The target was the electron transfer flavoprotein beta subunit from Alphaproteobacteria.

Target sequence: MDIIVLIKRVPDPNLPEQLVSISDAGDEIVVHASSQYSINLYDLNAVEAAIGLKETHGGNVTVVTADDASADQYLRRVLAMGADNAIRVDLDKAARSDPFQTAQAIVSAIKQKAIPSLIIAGRQSSDADSGYVPYLVAHGLGIPAISPVVTIKAASDKTINVGKLADATIDEYEISLPAVLLVSNEINKPRTPGLKGVMAAKKATIEVANTTSDGPKASKPKYSPKKGQRSVQSTKFIDGSDEDKAAALLAALDK

Starting minibinder: SPYDGLIRVLAKQFKERYPGPTEDFIDEKIYVLRVFLVDNAEEIGLTFEEIESFLRDLRAVILAN

In silico complex, binder last:
Amino acid sequence: MDIIVLIKRVPDPNLPEQLVSISDAGDEIVVHASSQYSINLYDLNAVEAAIGLKETHGGNVTVVTADDASADQYLRRVLAMGADNAIRVDLDKAARSDPFQTAQAIVSAIKQKAIPSLIIAGRQSSDADSGYVPYLVAHGLGIPAISPVVTIKAASDKTINVGKLADATIDEYEISLPAVLLVSNEINKPRTPGLKGVMAAKKATIEVANTTSDGPKASKPKYSPKKGQRSVQSTKFIDGSDEDKAAALLAALDK
Amino acid sequence: SPYDGLIRVLAKQFKERYPGPTEDFIDEKIYVLRVFLVDNAEEIGLTFEEIESFLRDLRAVILAN
């Protein structure tokens, strides 16, 4: 079973306002870019659901986002959860602010490979965008979108059984594949990546797709000469006081 | 553990910086530390087993209070 999960970075709903700085010239206020975003929380539920289906039925999970290269860290985060592949559909800020352009770019990238058995996304976004992109992707692929999904049960090559939350019940449906599922946060609790996932994500290649009809181009890993480029020296960790080491580890949390 | 002193200092500084953290918030920060430690494991001189033991113990101390 081949599954695509659509993810989106959104402004971090817990961002402290103190993550604002003064420009070097002292005349402008600068918001710290790396601390402004998180993965849309409902999309984490979607990734977890896809991984659960892979664990049960086999196949591949590919995570897709439409964004610029600064979103690669969020793709690494979901690769670390256990996704097999990542595709970044390369879009600038202006294009990705338009849900129709965003969906069209995603649909183009999907069509150039193969329509998967299943596409999963979160039912809504925590930002001002009402989460239209997954519906527009379903429309562009000519497949149904089902929302809000709170359970996923038996799946086969042709059908999937889902539960939708009603007022007092969960109504069960058998859906013909391919389909788009928009999941609610009640469906699961997303895993936090462990060591195995972090190591797998470190070696994974993020495929970059463009908005043209040429399709995703395989990017070669950027080779580097075999040099232990850059890092903290091991003796630094041994030589510092516990206070110095703790401060260094806390500083890593800012990045 | 050779890291018990470091863990206690770090957990104290963590809770001072992030008062009242949820388990989900703590787990996300542990993930960030895991990435940092894995990326620098060779230069820092930690095995992957030592990284996991350190992070597990750190998490436990942060949650203990």

All structures and binding outcomes described here were computed predictions, and none came from an assay.

## Variant 1: Q13I

Q13I, in the binder's first helix, was expected to reduce affinity. Glutamine had rested against target L250, whereas the isoleucine variant could not be placed reliably on the target. A hydrophobic neighbour was apparently not enough to make this shorter, branched side chain suitable.

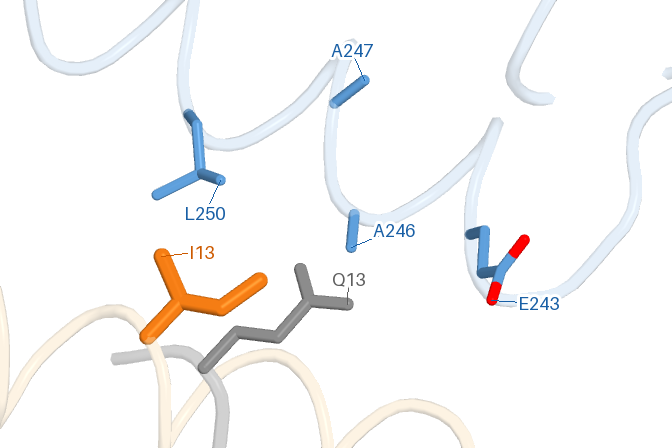
Q13I beside target A246, A247 and L250, with the old side chain gray, the new one orange and target residues blue. Dashes in these pictures mark polar contacts in a single prediction; the discussion ignores those that don't recur across predictions.

## Variant 2: F14V

F14V, one position further along, was predicted to be tolerated, leaving the starting design as the incumbent. The ring had covered target L250 and L253, while valine only grazed L250. Binder Y18 also lost target L253, but binder L37 gained target L249, which may have compensated.

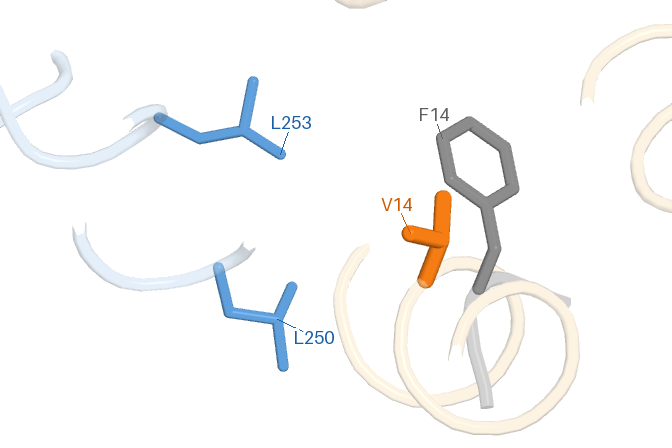
F14V with target L250 and L253.

## Variant 3: E43A

With E43A in the second helix, computed binding stayed level, and the mutation was not kept. Glutamate had only brushed target G228, S234 and T235, and alanine was equally marginal against I238. The long acidic side chain probably contributed little.

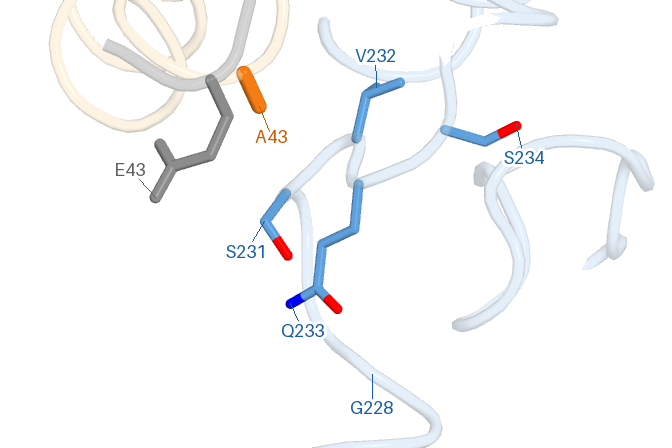
E43A near target G228, S231 and S234.

## Variant 4: V38Y

The second-helix variant V38Y was expected to be a weaker binder. Valine had made a compact hydrophobic contact with target V198, and tyrosine left the binding arrangement uncertain. The site may have had too little room for an aromatic ring.

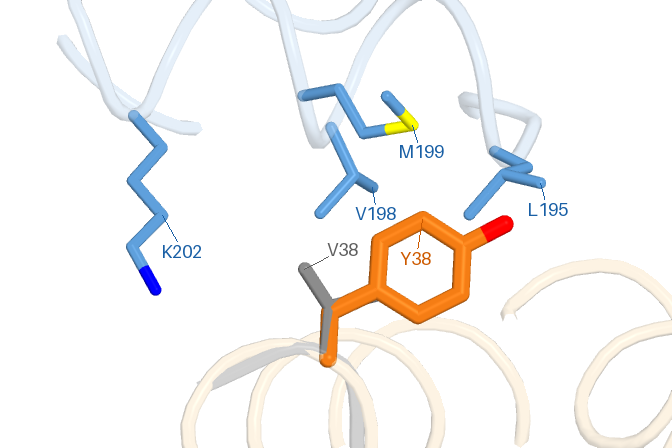
V38Y, overlaid on the earlier design's pose, near target L195, V198, M199 and K202.

## Variant 5: Y31I, N40E, E42Q

Together, Y31I, N40E and E42Q in the second helix brought a large predicted loss, and no dependable complex emerged. Binder Y31 had lain against target R77, P193 and V198, while binder N40 only skimmed target S231 and binder E42 had no regular partner. Losing the ring was a plausible cause, although the three effects could not be separated.

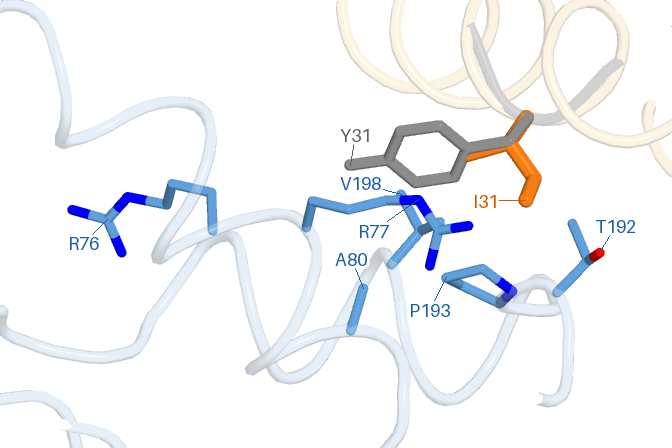
Y31I, overlaid on the earlier design's pose, near target R77, P193 and V198.

## Variant 6: I44F

I44F, late in the second helix, was expected to enhance affinity, and this variant became the incumbent. Isoleucine had contacted target F237, and phenylalanine reached both F237 and I238. The broader ring probably buried more hydrophobic surface, outweighing a lost contact between binder Y18 and target L253.

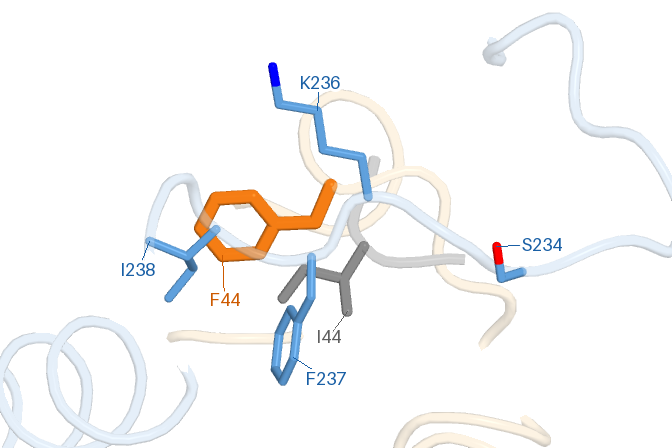
I44F beside target F237 and I238.

## Variant 7: D27E, V38L, E50H

Combining D27E and V38L in the second helix with E50H in the third sent computed binding sharply down. In the incumbent, D27 had lightly touched target T192, and binder V38 had grazed target L195, V198, M199 and K202. Binder E50 had no consistent contact. The variant's placement was unresolved, so crowding by leucine remained only one possible explanation.

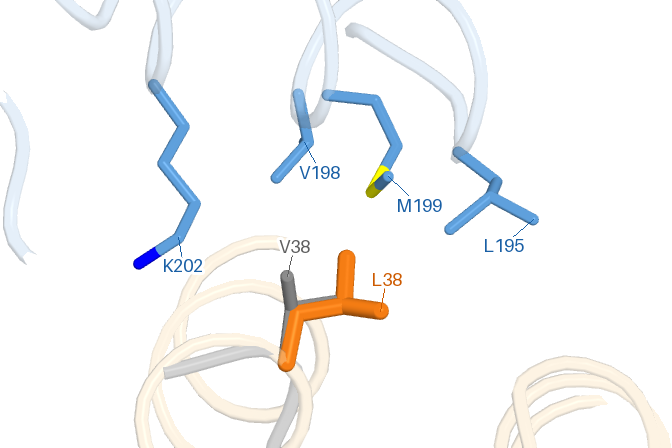
V38L, overlaid on the earlier design's pose, near target L195, V198, M199 and K202.

## Variant 8: E42W

E42W, in the second helix, was predicted to be severely damaging. Glutamate had made no lasting contact with the target, yet the tryptophan variant could not be positioned with confidence. The contacts did not explain this loss, which showed that an unpartnered position need not accept every side chain.

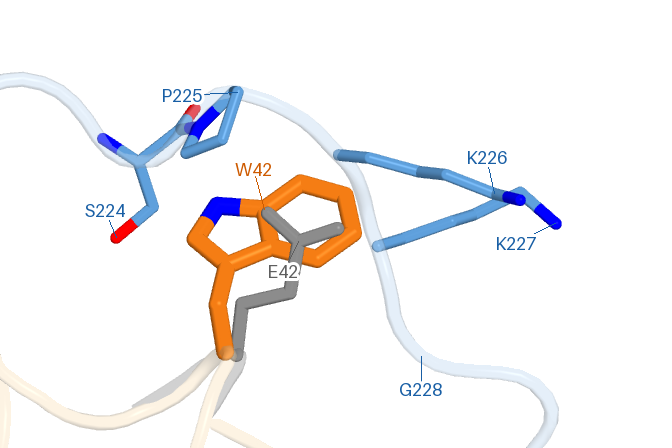
E42W, overlaid on the earlier design's pose, near target P225, K226 and K227.

## Variant 9: Y31T

Y31T alone was expected to make a far weaker binder. Tyrosine had spanned target R77, P193 and V198 from the second helix, and threonine yielded no trustworthy complex. An aromatic face can lie against both arginine and proline, and a short, branched side chain probably lacked that reach. The same reasoning fitted the earlier variant containing Y31I.

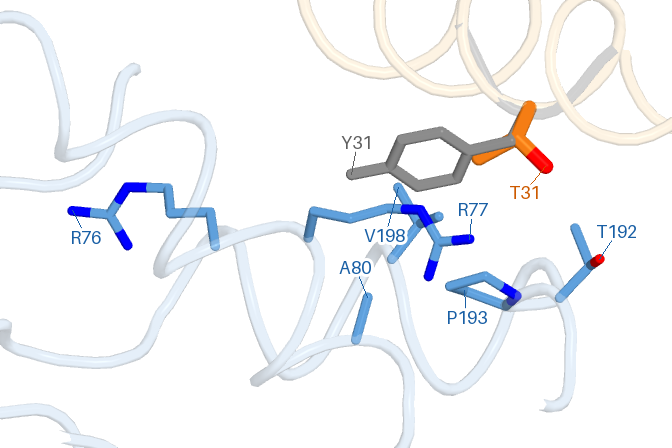
Y31T, overlaid on the earlier design's pose, near target R77, P193 and V198.

## Variant 10: V38Q

V38Q produced a large predicted loss. Valine had sat at the edge of target L195, V198, M199 and K202, a mostly nonpolar patch, and the longer, polar glutamine left the binder without a clear placement. Taken with the tyrosine and leucine variants, this suggested that the position suited a small hydrophobic residue.

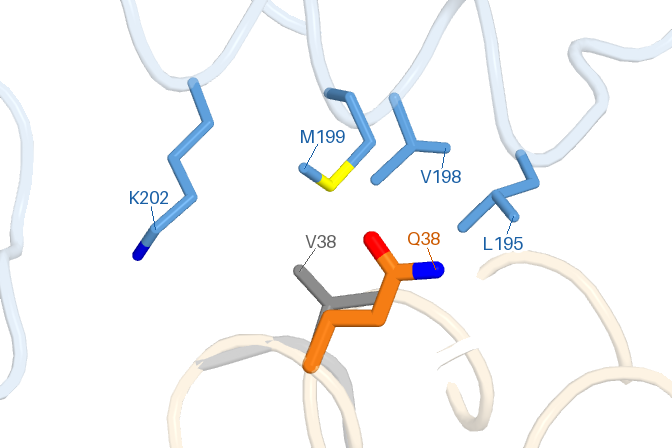
V38Q, overlaid on the earlier design's pose, near target L195, V198, M199 and K202.

## Variant 11: G5R, D24Y, E43D

G5R in the first helix, with D24Y and E43D in the second, was predicted to be advantageous, and all three joined I44F in the incumbent. Where glycine had scarcely met target D242, arginine lay against it and formed a salt bridge. Binder position 24 traded a salt bridge with target K189 for hydrophobic contact with target L41 and L44. Binder D43 brushed target S234, whereas glutamate had lacked a steady partner.

Elsewhere, binder F25 gained target N14, binder L6 lost its backbone hydrogen bond to target D242, and binder R34 lost target L195. The new charge pair and aromatic packing both made chemical sense, but no single mutation could be credited.

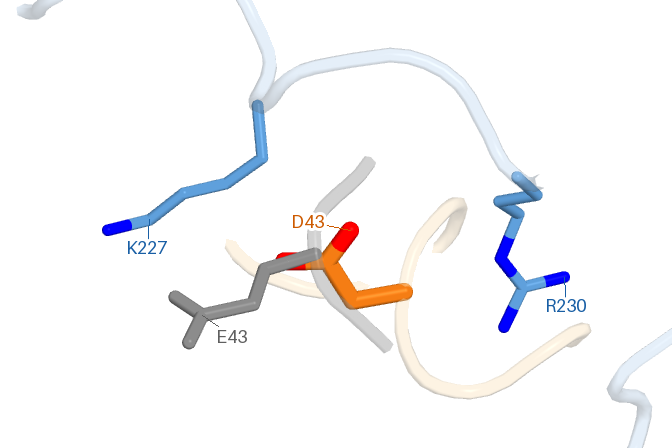
E43D with target K227 and R230.

## Variant 12: R5N, R17H, Y31L

R5N and R17H in the first helix, plus Y31L in the second, were expected to reduce affinity greatly. The arginines had formed salt bridges with target D242 and D254, respectively, and the tyrosine had covered target R77, P193 and V198. No reliable arrangement replaced these contacts. Losing the two charges, the ring or both could have been responsible.

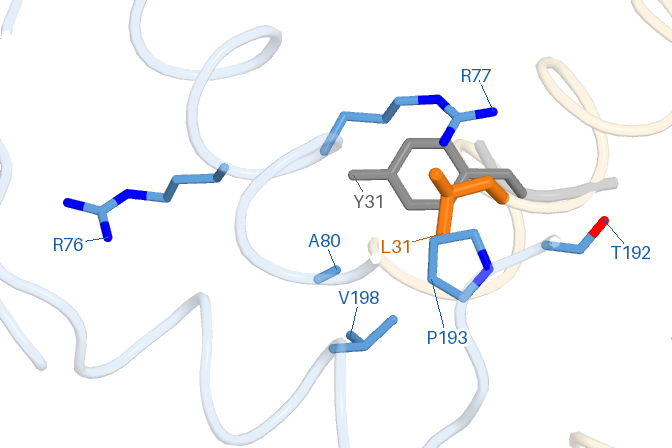
Y31L among target R77, P193 and V198.

## Variant 13: R34L

With R34L in the second helix, computed binding went up, and the mutation was carried forward. Arginine had hydrogen-bonded to the backbone of target P193 and touched G194 and V198. Leucine gave up that bond, kept the other contacts and added target L195, suggesting that nonpolar packing was worth more here. Binder Q13 also gained target A246, while binder F44 exchanged target F237 for K245 and A248.

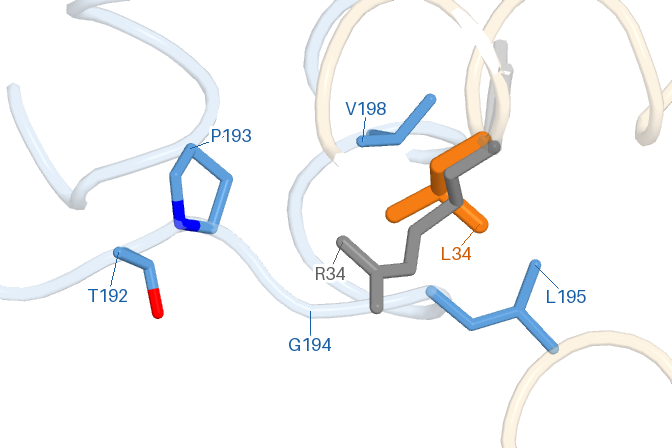
R34L beside target P193, G194, L195 and V198.

## Variant 14: F36L

F36L, also in the second helix, left predicted affinity essentially unchanged, so the incumbent stayed. Phenylalanine had pressed against target L249 and A252, which the smaller leucine only just reached. Two additions may have offset this: binder K29 hydrogen-bonded to the backbone of target L253, and binder F44 met target I238.

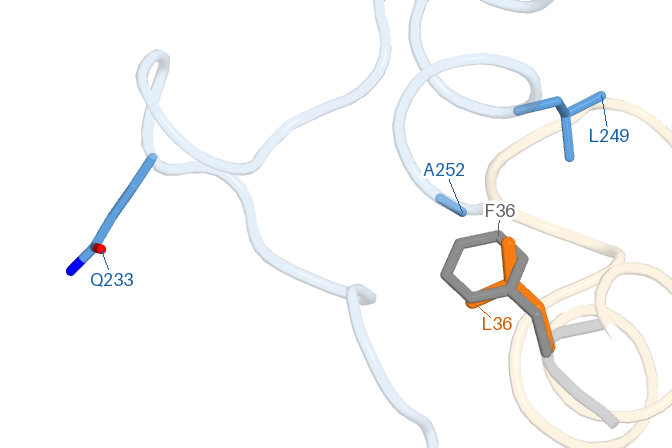
F36L with target Q233, L249 and A252.

## Variant 15: D43E

D43E restored the starting residue and was predicted to be strongly damaging. Aspartate had nestled against target I238, whereas glutamate only skimmed F237. Binder Q13 lost target L250, binder F44 lost target A248, and binder E52 lost its hydrogen bond to the backbone of target L195. Binder R17 and F44 gained target L250 and F237, respectively.

Because the charge was unchanged, the extra length probably disturbed the fit. Alanine and glutamate had performed alike in the starting design, so the preference may have been specific to aspartate or dependent on the intervening mutations.

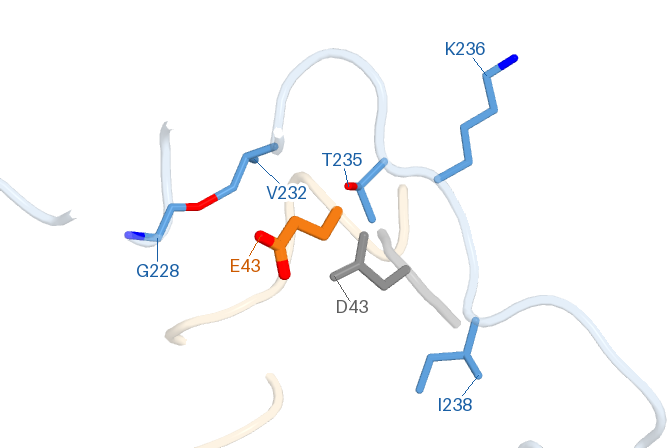
D43E near target T235, K236 and I238.

## Variant 16: F25W

The second-helix variant F25W was expected to be a much weaker binder. Both rings contacted target N14, but with tryptophan the binder shifted. Its R5 lost a salt bridge to target E243, and its V9 and Q13 lost target D242 and A246, respectively. Accommodating the larger ring seemed to cost contacts along the first helix.

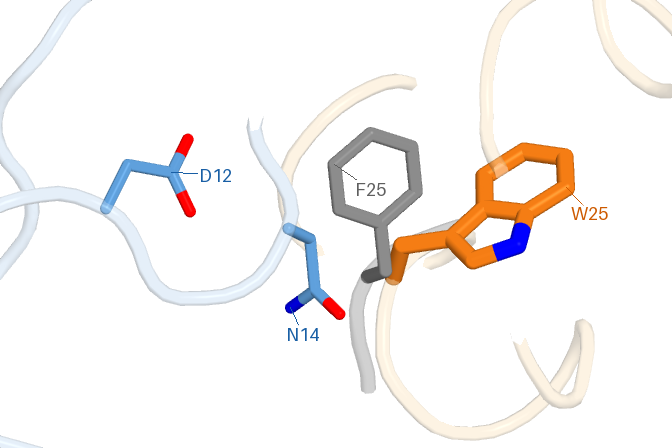
F25W beside target D12 and N14.

## Variant 17: R5A, E28P, E52R

R5A, E28P and E52R, one in each helix, drove computed binding far down, and the variant had no well-defined placement. Binder R5 had formed salt bridges with target D242 and E243, as had binder E28 with target R77. Binder E52 had touched target L195 and hydrogen-bonded to its backbone. Proline may also have distorted the second helix, but the individual costs were unknown.

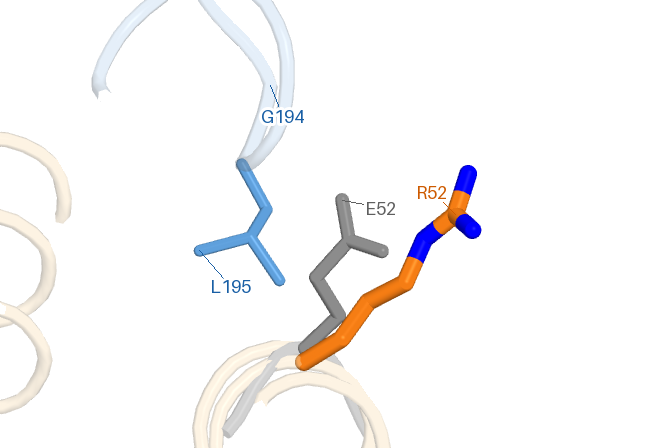
E52R, overlaid on the earlier design's pose, near target G194 and L195.

## What the predictions favored

The best design was variant 13, carrying G5R, D24Y, R34L, E43D and I44F. It had a confidently modelled interface and was expected to be a far stronger binder than the starting design.

Final sequence: SPYDRLIRVLAKQFKERYPGPTEYFIDEKIYVLLVFLVDNAEDFGLTFEEIESFLRDLRAVILAN

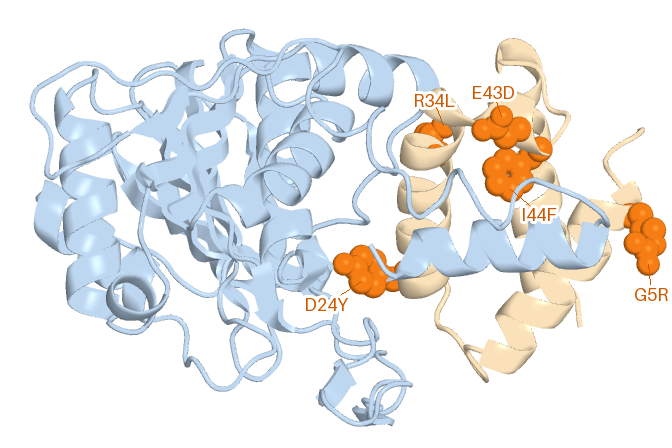
The final complex, with the target pale blue, the binder pale orange and side chains that differ from the start as orange spheres.

The predictions favored a hydrophobic binder face, including L6, V9, L10, F14, V32, L33, F36 and L37, against the target helix bearing A246, L249, L250 and L253. Smaller nonpolar residues were tolerated at binder positions 14 and 36, while phenylalanine was preferred to isoleucine at 44. The target patch around P193, L195 and V198 was best served by tyrosine at binder position 31, leucine at 34 and a compact valine at 38.

Around these patches, binder R5 and R17 paired with target acids, binder E23, E28 and D39 paired with target K189, R77 and K202, and binder Y24 covered target L41 and L44, although none of these was tested alone. The predictions argued against removing the ring at binder position 31, enlarging 38, placing isoleucine at 13 or tryptophan at 25 or 42, and lengthening aspartate to glutamate at 43.